Interviewer: The target is an RNA polymerase sigma-70 factor from Actinomycetes, possibly just one domain, with this sequence: MLRDVLGFHATEVAGMLGTSVDSVKSALKRARAGLRQAAYEAPAAGSPEEDALVAKFVRAWESADVDGLVALLTDDVFVSMPPMPFEYRGRDVVARFCACLFQAGRRFDLVPARANGQPAFGAYLRDPSGVRHGTGLYVLTLTADRIAAMTRFDDSVLPAFGLPPSLPATSSSGP

The starting design is a 64-residue minibinder: HKSSEERLFEIATRFPVMLDSGGSAQAGYDYLKSVDISSMTPDVKRQFERILEAAKELAERANQ

Predicted complex (target, then binder):
């Protein structure tokens, strides 16, 4: 009962996940297969629908706006972190996970990428010095106008997606 | 008082949070090794042990 409410449960391990594009693609195909097959399809890549959802996600994530993130999620959203053998399922549990990431004043910048044809982002942890350090890749699985899954890969995959290990300080990057 | 499942959530979530906060996979694995799970239910212990093994493999890969 409590485990179901928390949405934290064991999953079948996908085997050892490599750092290649193919390994990431395989994990994302598995995440997609875990969705209910619904009448809802992912918005077309680069469509106004995709762009609008992605813009809301990026704004909420970079501002640590957990309520804004929750508004974008499906009821049965899940977060997975291959090869870790568990996932967070349900809006409330995913909100708790996101809140944990943003604790201690942690803030991230997101750099857009594409993985398996899906919106993806290198996440870069802001440092007091102004340098931003790559910590992982987040890939969104969309259905209609909502986020149905988020898949996190550690920073070792960033080079395969053309993403740098760090971003330089932004002291001169005004509007 | 926290259930075994709630404790596992907090312990397991520490790993991705450590990675996202600039920690290493080795530091995350070392943390998990330090956790006393003797009072947890058998189902939760099994889940924890699978998480620990996955973290070990990530730490070993990062060291190569």
């Amino acid at each position: 009962m409590l485990r179901d409410v928390l949405g934290f449960h064991a999953t079948e391990v996908a085997g050892m996940l490599g750092t290649s594009v193919d390994s990431v693609k395989s994990a994302l195909k598995r995440a997609r297969a875990g969705l209910r097959q619904a009448a809802y399809e992912a918005p077309a890549a680069g469509s106004p629908e995709e762009d609008a959802l992605v813009a809301k996600f990026v704004r909420a994530w970079e501002s640590a706006d957990v309520d804004g993130l929750v508004a974008l999620l499906t009821d049965d959203v899940f977060v997975s972190m291959p090869p870790m053998p568990f996932e967070y399922r349900g809006r409330d549990v995913v909100a708790r996970f996101c809140a944990c990431l943003f604790q201690a004043g942690r803030r991230f910048d997101l750099v857009p990428a594409r993985a398996n044809g899906q919106p993806a982002f290198g996440a870069y942890l802001r440092d007091p010095s102004g340098v931003r350090h790559g910590t992982g890749l987040y890939v969104l699985t969309l259905t209609a106008d909502r986020i149905a899954a988020m898949t996190r890969f550690d920073d070792s995959v960033l080079p395969a997606f053309g993403l740098p290990p760090s971003l330089p300080a932004t002291s001169s990057s005004g509007p | 008082h926290k259930s075994s499942e709630e404790r596992l959530f907090e312990i397991a979530t520490r790993f991705p949070v450590m990675l996202d906060s600039g920690g290493s996979a080795q530091a995350g694995y070392d943390y998990l090794k330090s956790v006393d799970i003797s009072s947890m239910t058998p189902d939760v212990k099994r889940q924890f042990e699978r998480i620990l093994e996955a973290a070990k493999e990530l730490a070993e890969r990062a060291n190569q």

What is the site like?

Designer: It is largely hydrophobic. The binder's helix 1 lies against target Met81, Tyr88, Phe97, Cys100 and Leu101, with Arg96 and Arg152 toward either end. Its helix 3 meets the target loop from Pro83 to Phe86. Nothing here has been assayed: all structures and effects on binding are a model's predictions.

Interviewer: Each design modifies the running best, initially the starting binder. What does L19Q+L58K do?

Designer: Predicted binding is greatly reduced, and no reliable pose emerges. Leu19 on helix 1 only grazes the target, while Leu58 on helix 3 rests on target Pro83 and Met84. A charge may suit that nonpolar patch poorly, but either replacement could be responsible.

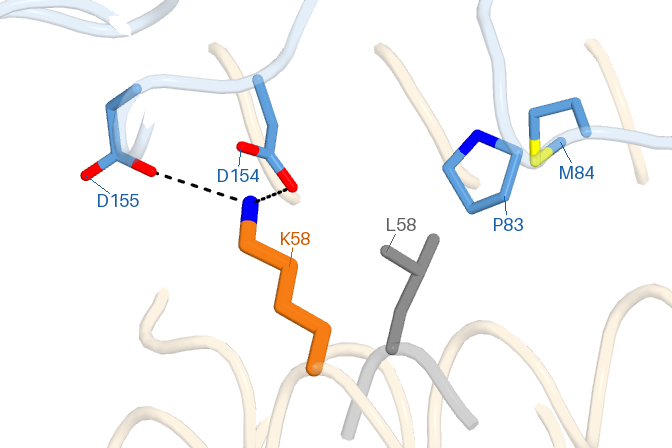
L58K near target Pro83 and Met84, with the old side chain gray, the new one orange and target residues blue. In every panel, a dashed line is a polar contact in that particular model; the description keeps to bonds found in a majority of the models.

Interviewer: And F9W+A12M, both on helix 1?

Designer: Predicted binding is reduced, and the binder cannot be placed confidently. Phe9 normally lies against target Tyr88 and Arg96, and Ala12 brushes Phe86 and Tyr88. Enlarging both may crowd this stretch.

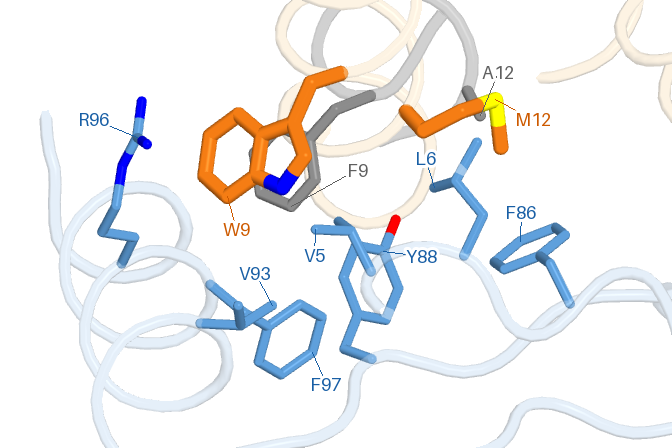
F9W+A12M near target Phe86, Tyr88 and Arg96.

Interviewer: What about A54L+L58S on helix 3?

Designer: That pair greatly reduces predicted binding, again leaving the pose uncertain. Ala54 sits against target Pro85, where leucine may not fit, and serine gives up the greasy side chain that covered target Pro83 and Met84. Their effects can't be separated.

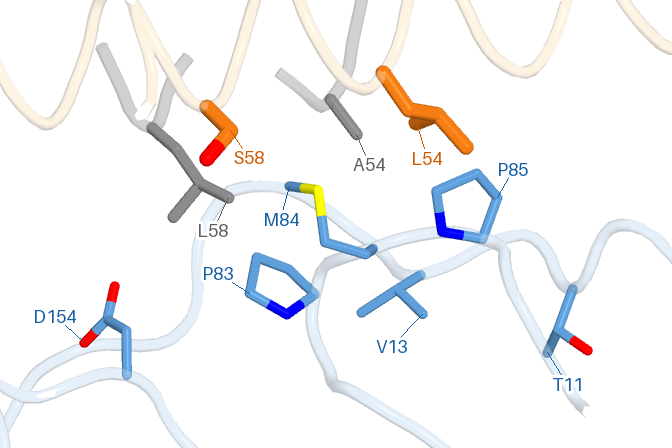
A54L+L58S near target Pro83, Met84 and Pro85.

Interviewer: How does D20L+S21T fare, on helix 1?

Designer: Predicted binding is improved, making this the running best. Asp20 had a salt bridge to target Arg152 and a hydrogen bond to Tyr138, but also lay against Leu101 and Phe108. Leucine trades those bonds for packing with target Met81, Leu101 and Arg152. Thr21 forms a backbone hydrogen bond with target Arg106, which serine merely skimmed. Taking a charge out of greasy surroundings plausibly helps, though the replacements share the credit.

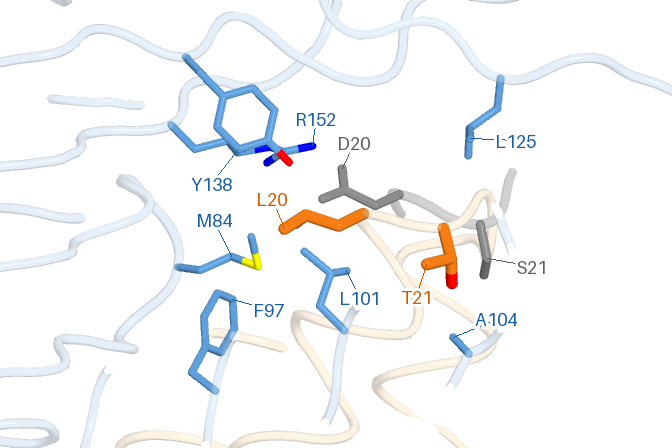
D20L+S21T near target Leu101, Tyr138 and Arg152.

Interviewer: With those in place, what does F15Y do on helix 1?

Designer: It leaves predicted binding essentially unchanged, so Phe15 stays. Phenylalanine touches target Met84 and Phe86, tyrosine only Met84. The ring seems able to carry a hydroxyl at little cost.

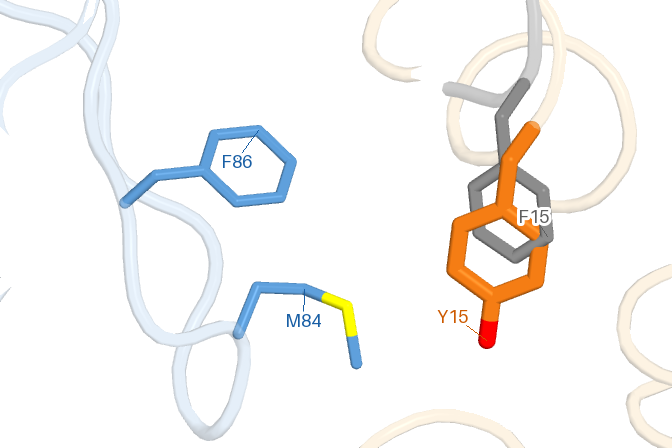
F15Y near target Met84 and Phe86.

Interviewer: And A12M+L58W?

Designer: Predicted binding is reduced. Met12 reaches target Phe8 and Phe86, and Trp58 spreads over Pro83, Met84 and Pro85, so both touch more than before. However, binder Phe9 loses its packing with target Tyr88, and binder Thr13 its hydrogen bond to the same residue. The added bulk may unseat helix 1.

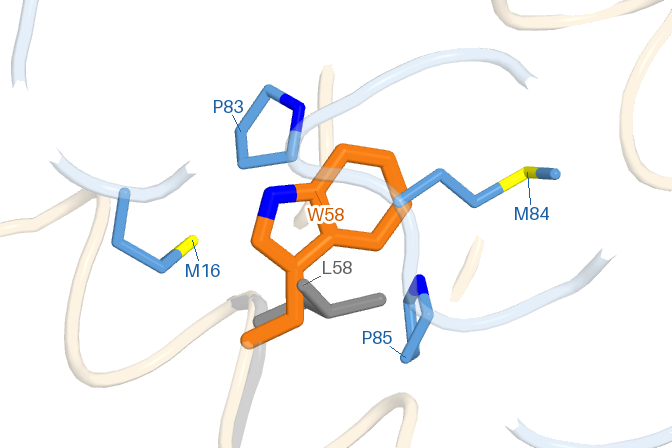
L58W near target Pro83, Met84 and Pro85, with the old binder laid onto the new pose.

Interviewer: What happens with F15R?

Designer: On its own, it greatly reduces predicted binding. Arginine hardly reaches target Met84 and misses Phe86, both of which the ring covered. Binder Leu58 loses Met84 too. I infer that this patch favors a nonpolar face over a flexible, charged chain.

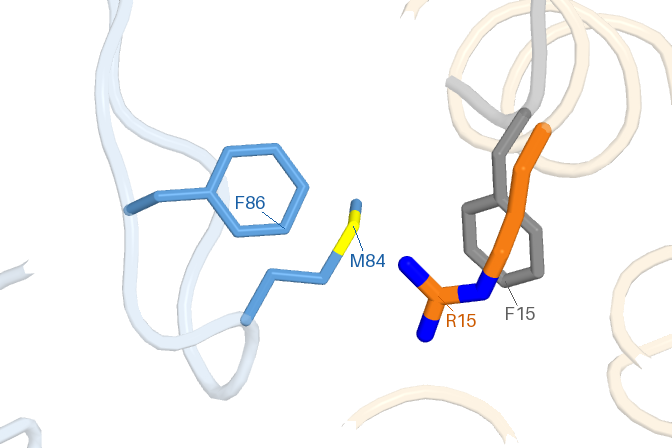
F15R near target Met84 and Phe86.

Interviewer: How about L20V+R61N?

Designer: Here predicted binding is reduced. Valine keeps target Leu101 and Arg152 but no longer reaches Met81. On helix 3, Arg61 had glancing contact with target Met16 and Pro83, and asparagine has no lasting partner. Either loss might matter, as might valine's weak preference for helices.

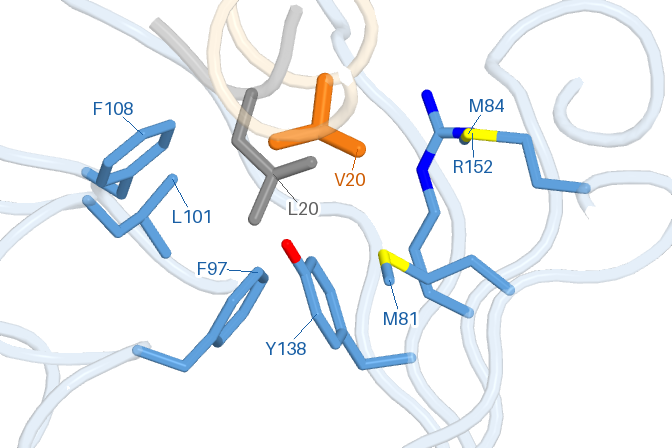
L20V near target Met81, Leu101 and Arg152.

Interviewer: What comes of L8E+E57Y?

Designer: The pair reduces predicted binding. Neither Leu8 on helix 1 nor Glu57 on helix 3 holds steady target contact in the running best. Glu8 finds none either, and Tyr57 just skims target Val13, Ala14 and Leu17. The pose shifts, and binder Thr13 loses target Tyr88 and Cys100, which may be the real cost.

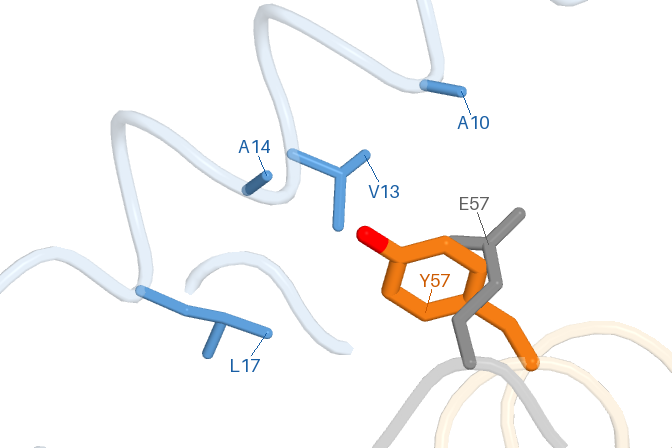
E57Y near target Val13, Ala14 and Leu17.

Interviewer: And L20A+L58I?

Designer: Predicted binding is about unchanged, and the running best stands. Alanine gives up target Met81 and Leu101, keeps Arg152 and gains a backbone hydrogen bond with Thr135. Isoleucine touches target Pro83 in place of Met84. Unless the replacements offset each other, position 20 needn't be large, so size alone can't explain the valine design.

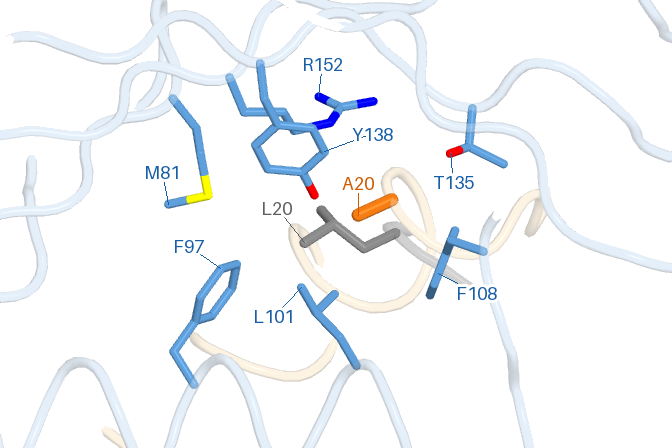
L20A near target Met81, Leu101, Thr135 and Arg152.

Interviewer: What does F15Q give?

Designer: Reduced predicted binding. Glutamine still touches target Met84 but not Phe86, and binder Leu19 and Leu58 both lose Met84. Tyrosine also missed Phe86 and was tolerated, so an aromatic ring against the methionine is probably what counts.

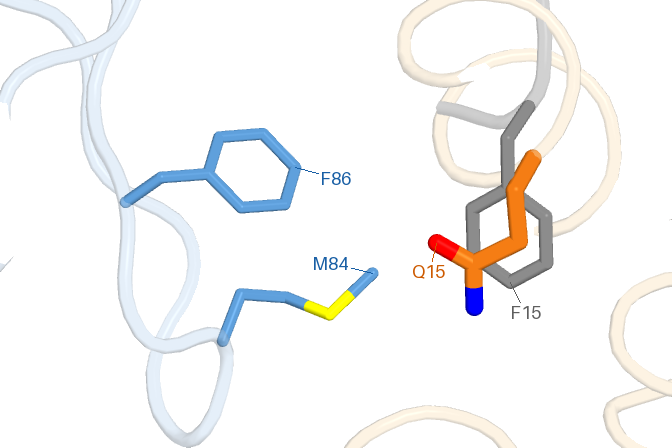
F15Q near target Met84 and Phe86.

Interviewer: What about P16N, within helix 1?

Designer: Predicted binding is improved, and this becomes the running best. Proline lay against target Met81, Met84, Phe86 and Phe97. Asparagine keeps Met81 and Phe86 and adds a hydrogen bond to Tyr88, while binder Glu6 gains a salt bridge with target Arg96. The gain belongs to this replacement, perhaps through the new bonds, perhaps because asparagine restores the backbone NH that proline denies a helix.

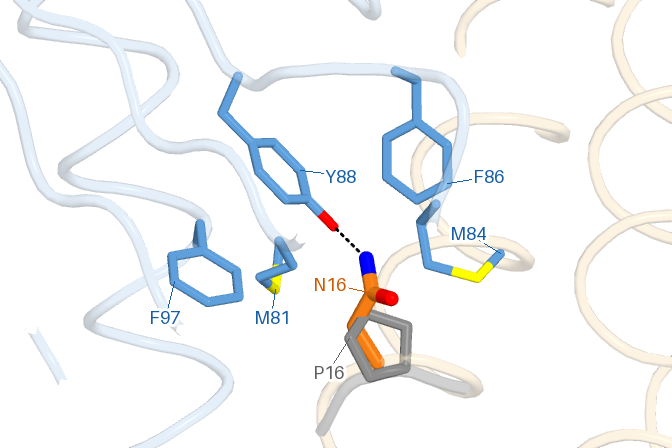
P16N near target Met81, Phe86 and Tyr88.

Interviewer: Building on that, how does A12V+S39D do?

Designer: It improves predicted binding, so both replacements join the running best. Alanine scarcely met target Phe86 and Tyr88, whereas valine nestles against Phe8 and Phe86. Position 39, in a binder loop, has no steady target contact before or after. A compact hydrophobic group against those rings is the likelier cause, but Asp39 could contribute indirectly.

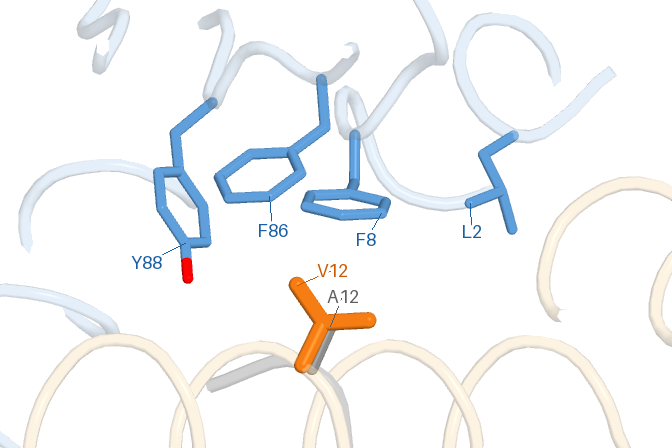
A12V near target Phe8, Phe86 and Tyr88.

Interviewer: And L19V+E57A?

Designer: Predicted binding is reduced. Leu19 brushed target Thr135 and Arg152, and valine brushes only Arg152. Ala57 settles on target Leu17, where glutamate merely grazed Val13. Binder Ala54 loses target Pro85, but Ile51 picks it up. These small shifts don't clearly explain the result.

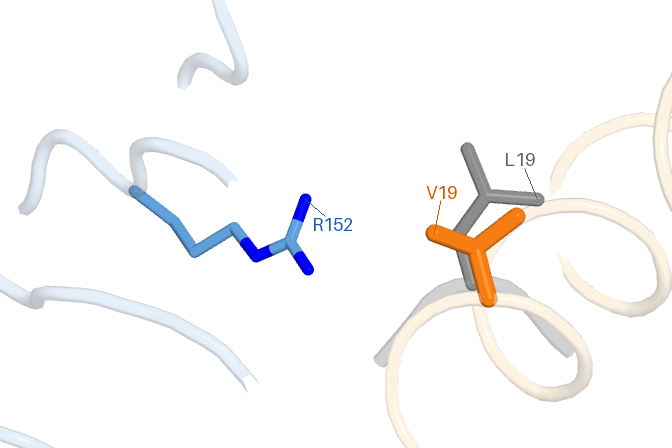
L19V near target Arg152.

Interviewer: What does D43W do on helix 3?

Designer: Predicted binding comes out much the same, so Asp43 remains. Aspartate touches target Met1, and tryptophan touches Phe8 instead. Exchanging one partner for another seems to bring no net gain, even with a large ring.

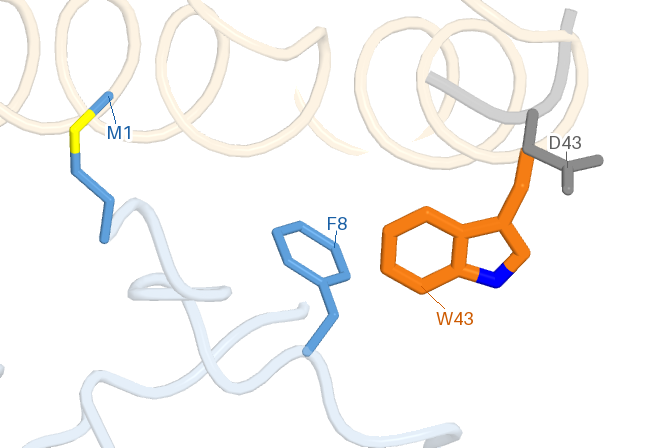
D43W near target Met1 and Phe8.

Interviewer: How about F15V+R50M?

Designer: Together they reduce predicted binding. Valine loses the ring's contact with target Met84 and finds no steady substitute. On helix 3, Met50 rests on target Ala10, which arginine only skimmed along with Thr11 and Pro85. The missing ring is my suspect, given the other replacements there, though it isn't isolated here.

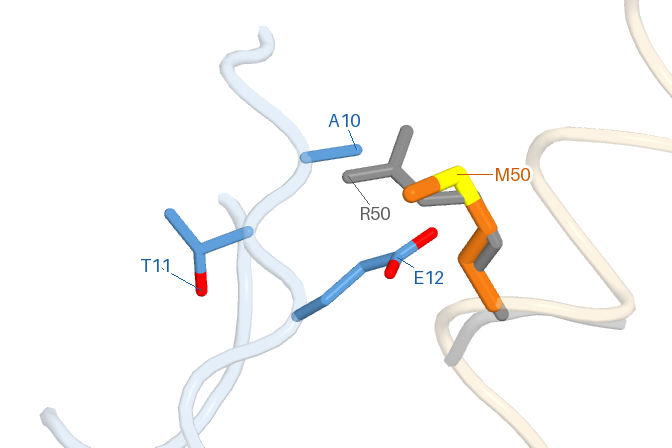
R50M near target Ala10, Thr11 and Glu12.

Interviewer: And F15Y+Q47R?

Designer: Predicted binding is effectively unchanged, and neither is kept. Tyrosine again preserves the contact with target Met84. On helix 3, Gln47 lies against target Leu2, while arginine hydrogen-bonds to that residue's backbone. The bond brings no evident benefit, perhaps because it competes with water.

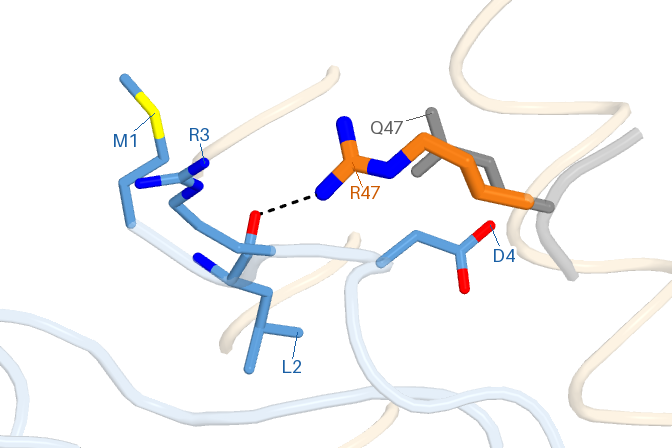
Q47R near target Met1, Leu2 and Arg3.

Interviewer: What happens with F9V+F15W?

Designer: Predicted binding is greatly reduced. Phe9 spanned target Tyr88, Val93 and Arg96, but valine touches Val5 and Leu6 instead. Trp15 keeps target Met84 and adds Phe86, while binder Asn16 loses Phe86 and Leu20 loses Met81. Vacating Phe9's site may be costly, or tryptophan may displace its neighbors, or both.

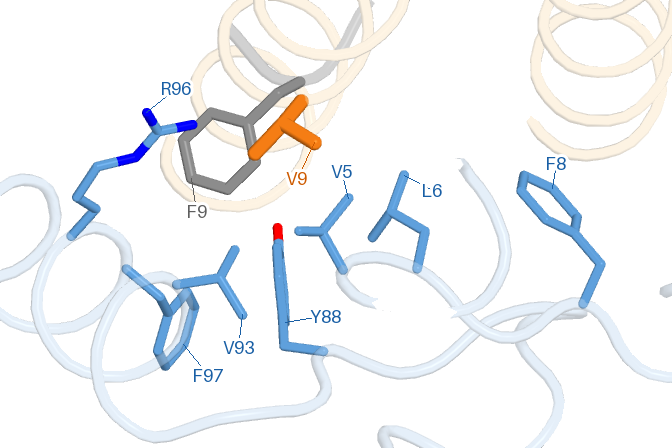
F9V near target Val5, Leu6, Tyr88, Val93 and Arg96.

Interviewer: Which design is best overall?

Designer: The one carrying A12V+P16N+D20L+S21T+S39D. Its predicted binding is greatly improved over the start, and its interface is modelled with confidence. The sequence is: HKSSEERLFEIVTRFNVMLLTGGSAQAGYDYLKSVDISDMTPDVKRQFERILEAAKELAERANQ

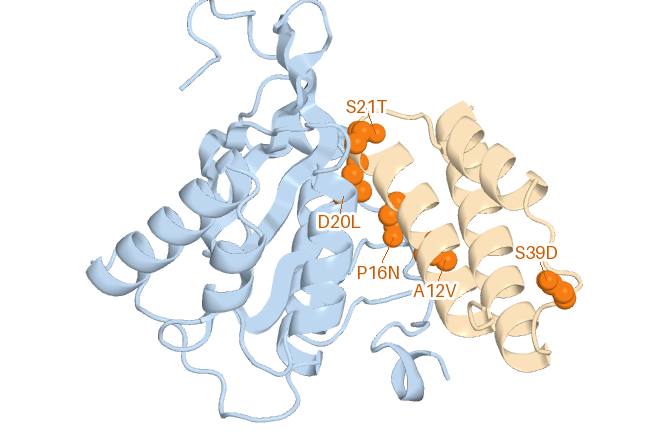
The whole final complex, target pale blue and binder pale orange, with side chains that differ from the start as orange spheres.

Interviewer: So what does this target want from a binder?

Designer: The predictions favor an interface carried mainly by helix 1. Binder Phe9 lies on target Tyr88, Val93 and Arg96, and a compact hydrophobic residue at 12 meets Phe8 and Phe86. Binder Thr13 and Asn16 hydrogen-bond to target Tyr88. Position 15 favors phenylalanine or tyrosine against target Met84. Position 20 does well with leucine, or apparently alanine, by target Leu101 and Arg152, alongside Thr21. On helix 3, the predictions favor modest nonpolar side chains at 51, 54 and 58 against the target loop from Pro83 to Phe86.

The clearest things to avoid are arginine or glutamine at 15 and proline at 16. Paired replacements also suggest caution about changing Phe9 or Leu19, methionine at 12, extra bulk at 54, and polar or very large residues at 58. Touching more of the target does not by itself improve predicted binding.